The target was DNA-directed RNA polymerase subunit Rpo5.

Target sequence: MKRFAVQDHELVPEHILLTPEEAQQVLMQYGVEARHLPKIHVTDPVAKEIGAKVGDIIKIKRKSPTAKESIFYRLVID

Starting antibody Fv, with the heavy and light chains each numbered sequentially: VH: QITLKESGPTLVKPTQTLTLTCTFSGFSLSTSGWVASWIRQPPGKALEWLALIDSLDYKYNNPSLKSRLTVTKDTSKNQVVLTMTNMDPVDTATYYCARSYDYSYLEYWGQGTLVTVSS VL: DIQMTQSPSSLSTSVGDRVTITCRASQGIDDALAWYQQKPGKAPKLLIYEADILASGVASRFSGSGSGTDFTFTISSLQPEDVATYFCQQYFFAIWTFGQGTKLEIK

Computed backbone of the complex, before any changes:
Amino acid sequence: MKRFAVQDHELVPEHILLTPEEAQQVLMQYGVEARHLPKIHVTDPVAKEIGAKVGDIIKIKRKSPTAKESIFYRLVID
Amino acid sequence: QITLKESGPTLVKPTQTLTLTCTFSGFSLSTSGWVASWIRQPPGKALEWLALIDSLDYKYNNPSLKSRLTVTKDTSKNQVVLTMTNMDPVDTATYYCARSYDYSYLEYWGQGTLVTVSS
Amino acid sequence: DIQMTQSPSSLSTSVGDRVTITCRASQGIDDALAWYQQKPGKAPKLLIYEADILASGVASRFSGSGSGTDFTFTISSLQPEDVATYFCQQYFFAIWTFGQGTKLEIK
């Protein structure tokens, strides 16, 4: 989840729960293991909302003020 | 106003264990949603991230130093503590603590403390 | 580990000049990149995060751009107080890595 600063009007990023197949493709694309991804706790409100479980990988899509799309990945942890 | 301050010895002998403490002010470690990190900077060289601990006690150490590093927190004292074993002169650096909202950029930094490792 | 390579290593220019510093990641990091300013004897200060978002309280003469592997940091009009070392950091992967820094001086 992106950090919000005071008075930040940025849109809330889209959180997408990856299927196991999609998660594996992401790990292969970057040549990393899941533990090498930044983390998000399973208790995070957005992780709960999308039904994420420990071990899942979440794809986060954010549009900047310039309308460019940013992609981030998070490993769900306990 | 959130501030961080590193404290600990400034001179350590080779093979000794370094213990550094980061004390937070203006922010309570008993809250959720924070990540605290330790970063070092050898004189004239790049910053190197060492380890982190978050509000739910998740810990992650830089694999290159993994067995030498322990990070803990003491919420009653509002402190995060770094322990680094088997110090060597190449570990001479300024050591910083820093805080982020999540596992991302480092918004708040302490002033740093220079630790010299020599005989 | 992701290597972050900055260019140039040092730069000497005049007050009022436009300054450009680049950072290249050894593989794609999307826009998970921050820029920091570090004045001599001081802690780093966050200037820019997510490649192009200005941190709170940071002067508008600072800006950033880029995505993927190539990133640019710009000071539109150099001021005397901008003498510092500037460095980038990637946070796309859990092991955060920093560029080696660019030392900026006024001639």

All structures and effects described here were predicted by computation, and none was measured in an experiment.

## Candidate 1: light D30N

The light D30N variant was set against the starting design, and its predicted binding was superior. In CDR-L1, light Asp30 had rested against target Ser70 and Ile71 and hydrogen-bonded to the Ile71 backbone. Asparagine kept the bond without the packing, and light Ala94 lost contact with target Leu37. The contacts alone did not explain the gain, though a neutral amide may have suited a site near target Glu69 better than an acid. This candidate became the incumbent, the design on which further replacements were made.

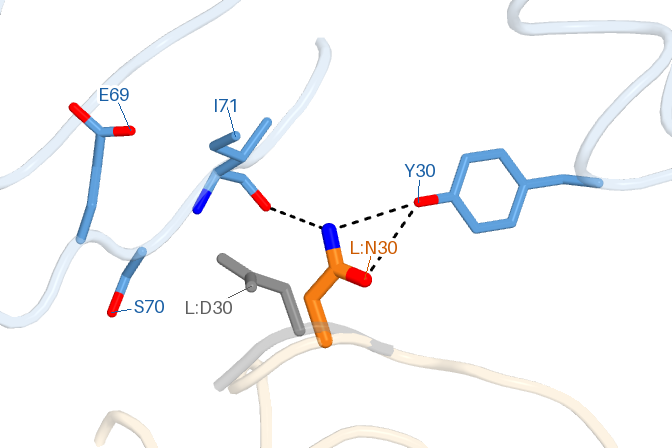
Light D30N, with the old side chain in gray, the new one in orange, and target Tyr30, Glu69, Ser70 and Ile71 in blue. Each close-up shows one of several predicted models, with close polar atoms joined by dashes; the text goes by what most predictions agree on, which may be fewer bonds.

## Candidate 2: heavy D102Y and light Y91W

Once heavy D102Y and light Y91W were made, the binder was predicted to grip Rpo5 more loosely than the incumbent did. Heavy Asp102 in CDR-H3 had only grazed target Arg74, and light Tyr91 in CDR-L3 had only grazed target Pro38. The new tyrosine hydrogen-bonded to target Asp44, while the tryptophan lay against target Phe72. Removing an acid near arginine, or adding bulk, may have outweighed these contacts. Neither replacement was kept.

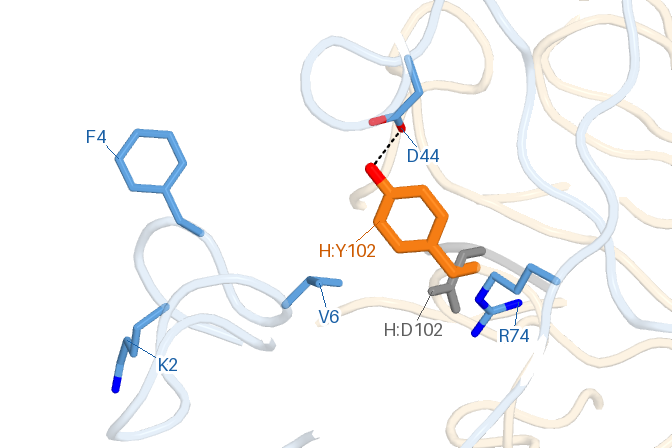
Heavy D102Y with target Lys2, Phe4, Val6, Asp44 and Arg74.

## Candidate 3: heavy Y101F

When heavy Y101F was introduced, computed binding stayed about the same. Heavy Tyr101 in CDR-H3 had no stable partner on the target. Phenylalanine reached target Met1, and light Asp52 gained a hydrogen bond to target Thr66, but these additions apparently counted for little. The incumbent kept its tyrosine.

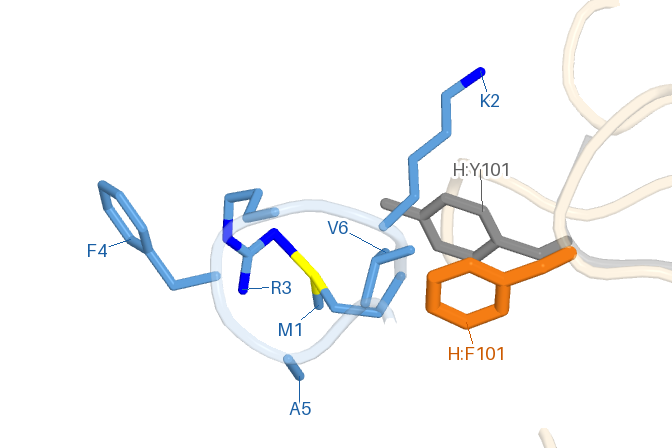
Heavy Y101F with the target segment from Met1 to Val6.

## Candidate 4: light F92P

The prediction classed light F92P as strongly affinity-reducing. Light Phe92 in CDR-L3 had nestled among target Tyr30, Phe72 and Tyr73. With proline, the complex could not be modelled reliably, so there were no new contacts to compare. Loss of the aromatic ring and proline's constraint on the loop backbone were both plausible causes. The replacement was discarded.

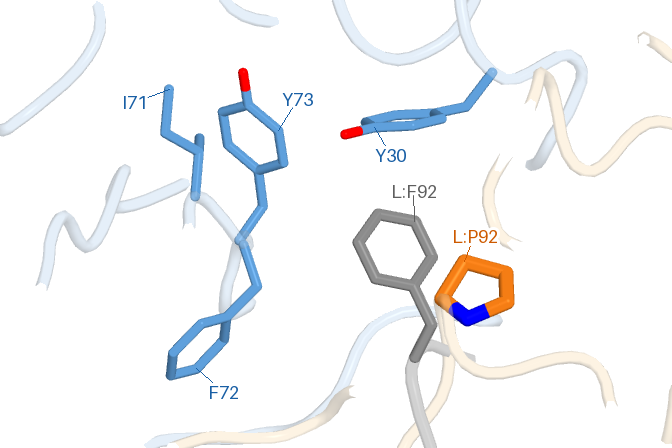
Light F92P with target Tyr30, Ile71, Phe72 and Tyr73.

## Candidate 5: light Y49F

Set against the incumbent, light Y49F was indistinguishable in predicted binding. This framework tyrosine had merely brushed target His9, and phenylalanine made no lasting contact. The hydroxyl seemed to contribute little at this edge of the interface, and the incumbent stood.

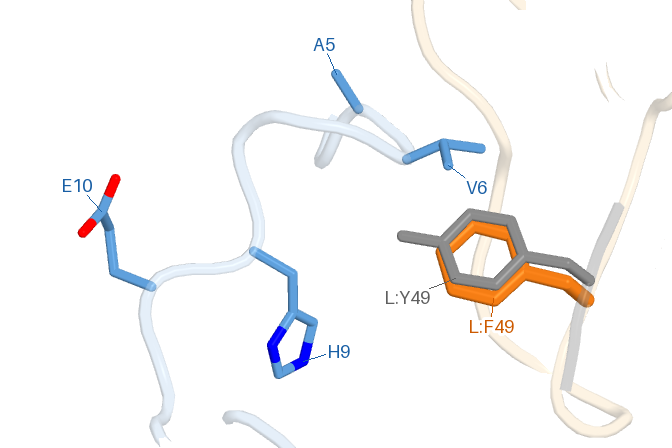
Light Y49F with target Ala5, Val6, His9 and Glu10.

## Candidate 6: heavy Y60F and light N30F/D31G

With heavy Y60F and light N30F/D31G in place, the modelled grip was far looser than the incumbent's. Light Phe30 met target Tyr30 but gave up the bond to the target Ile71 backbone, while light Gly31 lost the aspartate's hydrogen bond and packing with target Ser70. The binder shifted, and light Gln27 lost its bond to the target Tyr30 backbone. In CDR-H2, heavy position 60 lost a marginal contact with target Arg35. Dismantling the CDR-L1 hydrogen bonds was the likeliest cause, although no replacement was isolated. All were dropped.

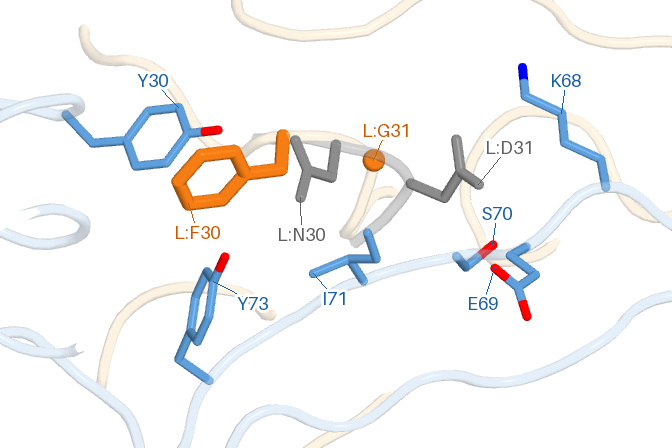
Light N30F/D31G with target Tyr30, Lys68, Glu69, Ser70, Ile71 and Tyr73.

## Candidate 7: light N30G

Introducing light N30G weakened predicted binding. Glycine lost the asparagine's hydrogen bond to the target Ile71 backbone and offered no contact in return. This suggested that being uncharged was not enough here and that the bond mattered, though glycine may also have made the loop more flexible. Light Asn30 stayed.

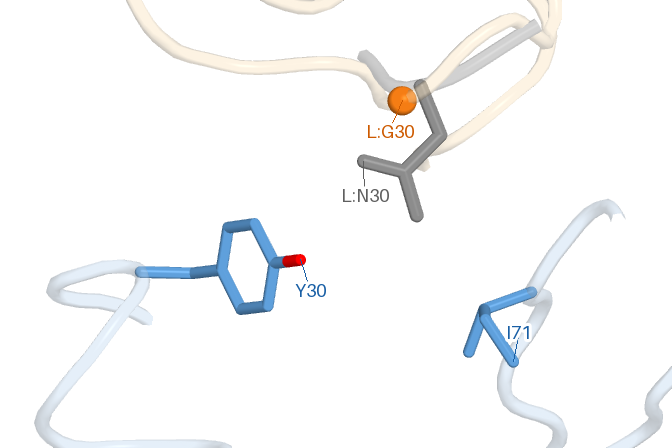
Light N30G with target Tyr30 and Ile71.

## Candidate 8: heavy L56S and light N30S/A94D

The combination of heavy L56S and light N30S/A94D was computed to be strongly affinity-reducing. In CDR-H2, heavy Ser56 touched target His41 as leucine had and added a hydrogen bond, but heavy Asp54 stopped packing against that histidine. Light Ser30 preserved the bond to target Ile71. In CDR-L3, light Asp94 kept alanine's backbone bond and packing with target His36 and added a salt bridge to target Lys39. The new polar contacts may not have repaid the cost of stripping water from those side chains, but the loss could not be assigned to one site. The incumbent remained.

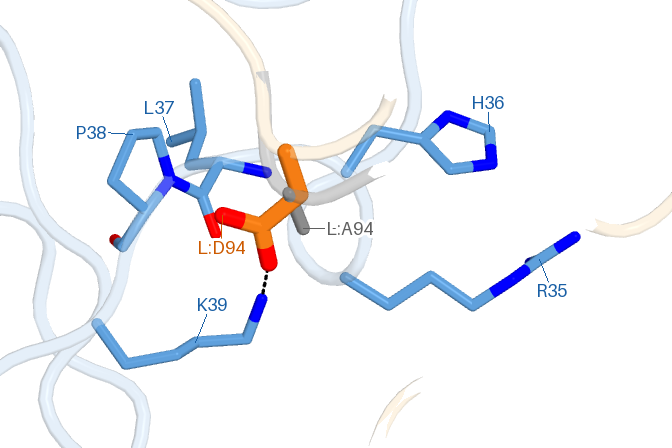
Light A94D with target Arg35, His36, Leu37, Pro38 and Lys39.

## Candidate 9: heavy L56K and light A94I

The variant carrying heavy L56K and light A94I was compared with the incumbent, and its predicted binding was superior. Heavy Lys56 lay against target His41, as leucine had. Light Ile94 retained the backbone bond to target His36 while its packing moved to target Pro38, and neighboring light Phe93 gained contact with target Leu37. A larger nonpolar residue plausibly fitted this stretch better, while lysine's long carbon chain could stand in for leucine. Their contributions were not separated, and both entered the new incumbent.

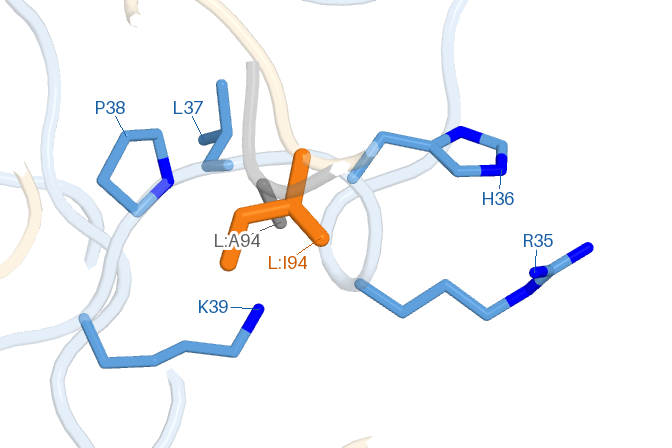
Light A94I with the target segment from Arg35 to Lys39.

## Candidate 10: heavy D54N

Once heavy D54N was made, the binder was expected to hold the target more loosely than the incumbent did. Heavy Asp54 in CDR-H2 had both hydrogen-bonded to target His41 and packed against it. Asparagine kept only the bond, and light Glu50 lost its packing against target Arg62. Since the two side chains were similar in size, the histidine seemed to prefer a carboxylate partner. The aspartate was retained.

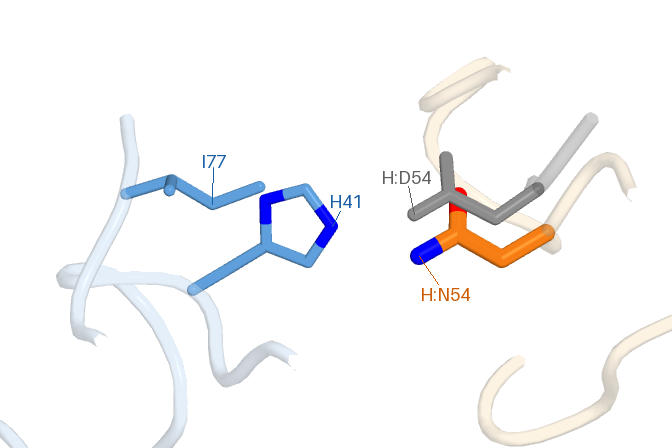
Heavy D54N with target His41 and Ile77.

## Candidate 11: light I94G

When light I94G was introduced, modelled binding weakened greatly. The bond to target His36 survived, since it joined the two backbones, but the contact with target Pro38 disappeared. The backbone bond alone appeared insufficient, with the side chain probably supplying both packing and restraint on the loop. Glycine was not adopted.

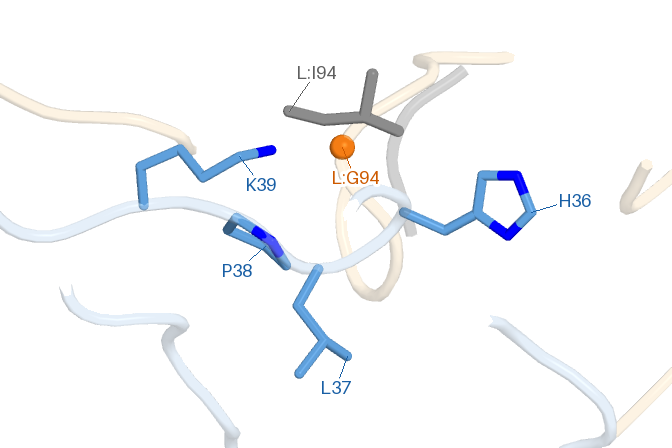
Light I94G with target His36, Leu37, Pro38 and Lys39.

## Candidate 12: heavy Y58W and light N30F

Heavy Y58W with light N30F was predicted to reduce affinity sharply. In CDR-H2, heavy Trp58 covered target Lys39 and Ile77, as tyrosine had. Light Phe30 exchanged the hydrogen bond to target Ile71 for packing against it. Target Phe72 lost light Phe92 and gained light Tyr91, while light Ile94 reached target Lys39. The missing bond and rearranged aromatic contacts may have been responsible, but a cost from the larger tryptophan could not be excluded. Both replacements were set aside.

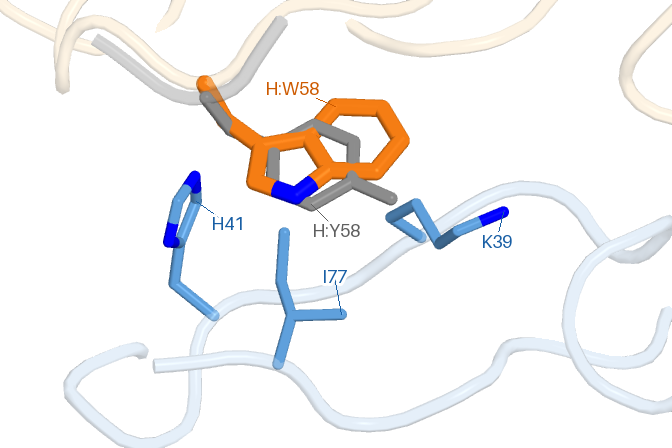
Heavy Y58W with target Lys39, His41 and Ile77.

## Candidate 13: light N30F/I94P

Against the incumbent, light N30F/I94P was far inferior in computed binding. Light Phe30 leaned on target Glu69 and Ile71, and light Pro94 on target His36, Leu37 and Pro38, but both positions lost their hydrogen bonds to the target backbone. Proline had no backbone NH to donate. Light Phe92 also lost target Phe72. Elsewhere, heavy Tyr58 gained a bond to target Lys39, and light Asp31 and Asp52 met target Lys68. The added contacts apparently could not make up for those lost, and the incumbent stood.

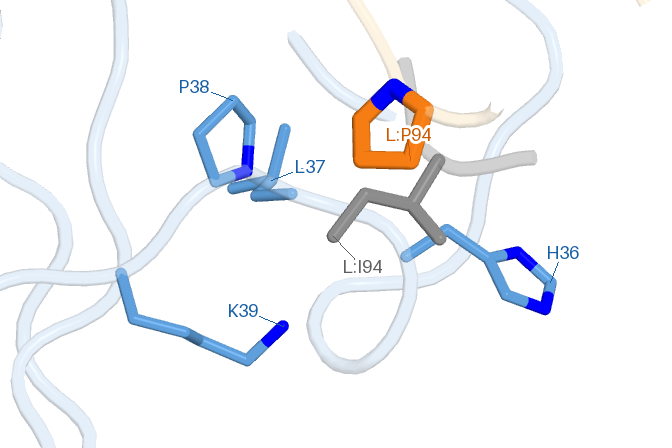
Light I94P with target His36, Leu37, Pro38 and Lys39.

## Candidate 14: heavy G33Y and light I53T/I94L

After heavy G33Y and light I53T/I94L were made, the binder was predicted to grip Rpo5 more tightly than the incumbent did. Heavy Tyr33 in CDR-H1 skimmed target Asp44 and Pro45, where glycine had made no stable contact. Light position 53 in CDR-L2 had no regular partner before or after. Light Leu94 kept the backbone bond and moved its packing from target Pro38 to His36, and heavy Tyr103 gained a backbone hydrogen bond to target Arg74. Better seating of the loops may have helped, though no single replacement could be credited. All three were carried into the new incumbent.

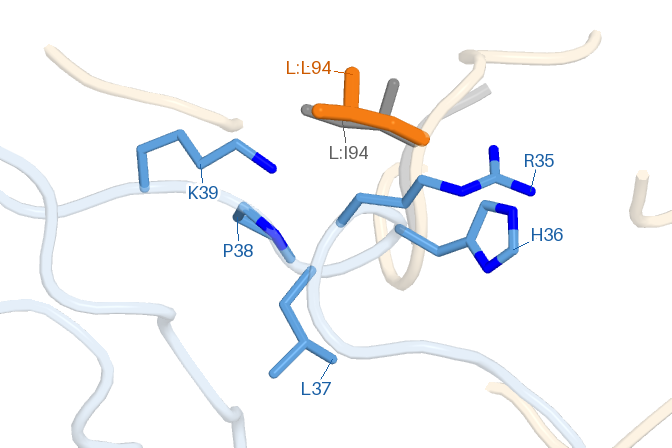
Light I94L with the target segment from Arg35 to Lys39.

## Candidate 15: light F92L/L94N

Introducing light F92L/L94N greatly weakened predicted binding. Light Leu92 still reached target Tyr30 and Phe72 but no longer Tyr73, while light Asn94 kept both interactions with target His36. Light Asn30, Asp31 and Glu50 gained contacts, but heavy Tyr103 lost its bond to target Arg74, and light Trp96 parted from target Pro38. Poorer coverage of the aromatic patch, a polar side chain at light 94, or both could have caused the decline. The pair was rejected.

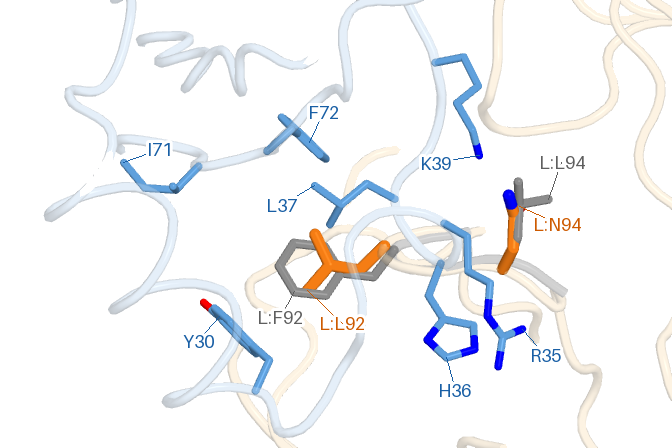
Light F92L/L94N with target Tyr30, His36, Leu37, Lys39, Ile71 and Phe72.

## Candidate 16: heavy D54S

The prediction classed heavy D54S as strongly affinity-reducing. Like asparagine earlier, serine kept the hydrogen bond to target His41 and lost the packing. A new bond from heavy Tyr103 to that histidine and packing of light Asp31 against target Ser70 did not compensate. The site again appeared to need aspartate's charge and fit as well as a hydrogen bond, and heavy Asp54 stayed.

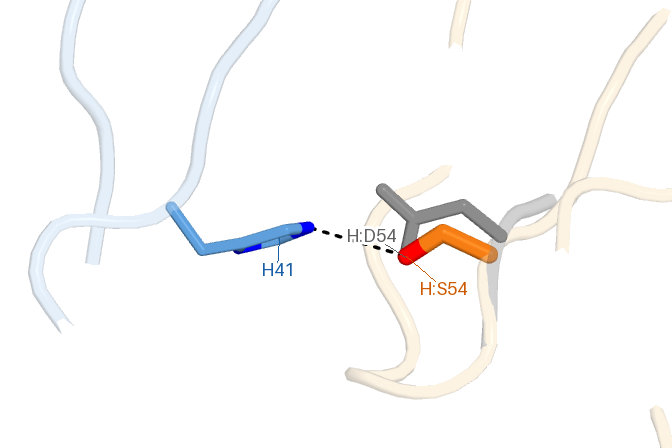
Heavy D54S with target His41.

## Candidate 17: heavy D54L and light E50W/F92I

The variant with heavy D54L and light E50W/F92I was set against the incumbent, and its modelled binding was far inferior. Heavy Leu54 touched target His41 without a hydrogen bond. In CDR-L2, light Trp50 spread over target Arg62, Ser70 and Phe72 but forfeited glutamate's salt bridge to Arg62. Light Ile92 retained only Phe72 of the target's aromatic patch. Despite some gains elsewhere, the bond from heavy Tyr103 to target Arg74 was lost, as was packing by light Ala32 and Trp96. Each replacement removed a specific interaction, so any could have contributed. None was kept.

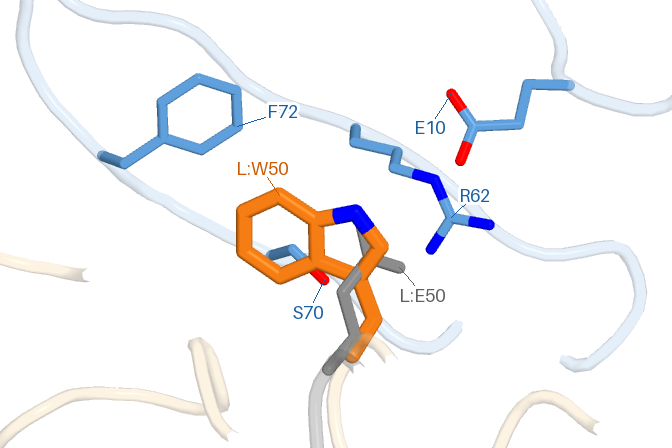
Light E50W with target Glu10, Arg62, Ser70 and Phe72.

## Candidate 18: light L94A

Once light L94A was made, the predicted grip was far looser than the incumbent's. Alanine preserved the backbone bond and packing with target His36, but light Phe93 lost target Leu37, light Trp96 lost target Pro38, and heavy Tyr103 lost its bond to target Arg74. New packing by light Asp31 and Glu50 did not offset this. Because the replacement was made alone, it suggested that leucine's bulk helped position the surrounding residues. Light Leu94 was retained.

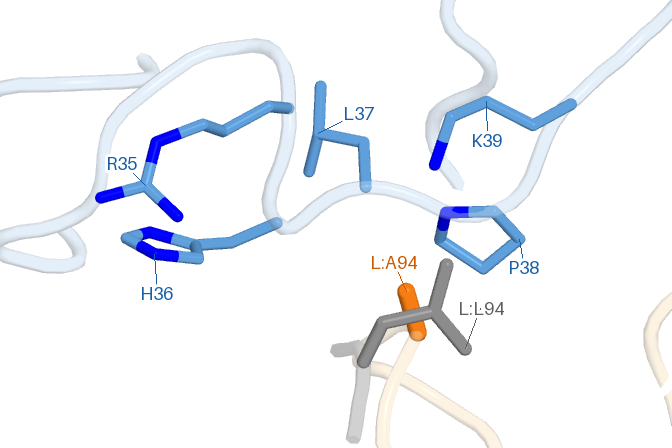
Light L94A with the target segment from Arg35 to Lys39.

## The resulting design and what Rpo5 favored

Candidate 14 was the best design overall, with a confidently modelled interface and far better predicted binding than the starting Fv. Relative to that start, it carried heavy G33Y/L56K and light D30N/I53T/A94L.

Final sequence: VH: QITLKESGPTLVKPTQTLTLTCTFSGFSLSTSYWVASWIRQPPGKALEWLALIDSKDYKYNNPSLKSRLTVTKDTSKNQVVLTMTNMDPVDTATYYCARSYDYSYLEYWGQGTLVTVSS VL: DIQMTQSPSSLSTSVGDRVTITCRASQGINDALAWYQQKPGKAPKLLIYEADTLASGVASRFSGSGSGTDFTFTISSLQPEDVATYFCQQYFFLIWTFGQGTKLEIK

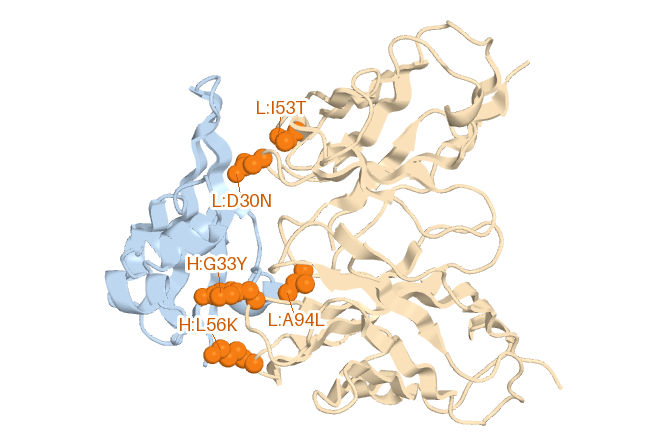
The whole final complex, with the target in pale blue, the binder in pale orange and the side chains that differ from the start as orange spheres.

In CDR-L3, the predictions favored a nonpolar surface: light Phe92 against target Tyr30, Phe72 and Tyr73, accompanied by the unvaried light Phe93 and Trp96. At light 94 they favored a large aliphatic residue, leucine or isoleucine, with its backbone bonded to target His36. Shrinking that side chain or placing proline at light 92 was very costly. Polar residues or proline at light 94, and aliphatic residues at light 92, also fared poorly, though only tested in combinations.

Around that surface, the predictions favored specific polar partners: aspartate at heavy 54 for target His41, and asparagine at light 30 for the target Ile71 backbone. The best design also paired light Asp31 with target Ser70, light Glu50 with target Arg62, heavy Asp102 with target Arg74, and heavy Tyr58 with target Lys39 and Ile77. These seemed worth preserving, although none was varied alone. The individual value of heavy Tyr33, heavy Lys56 and light Thr53 remained unknown, while the hydroxyls of heavy Tyr101 and light Tyr49 appeared dispensable.

The main move to avoid was trading a hydrogen bond or salt bridge for bulk. Candidates that did so often touched more of Rpo5, yet were predicted to bind it less well.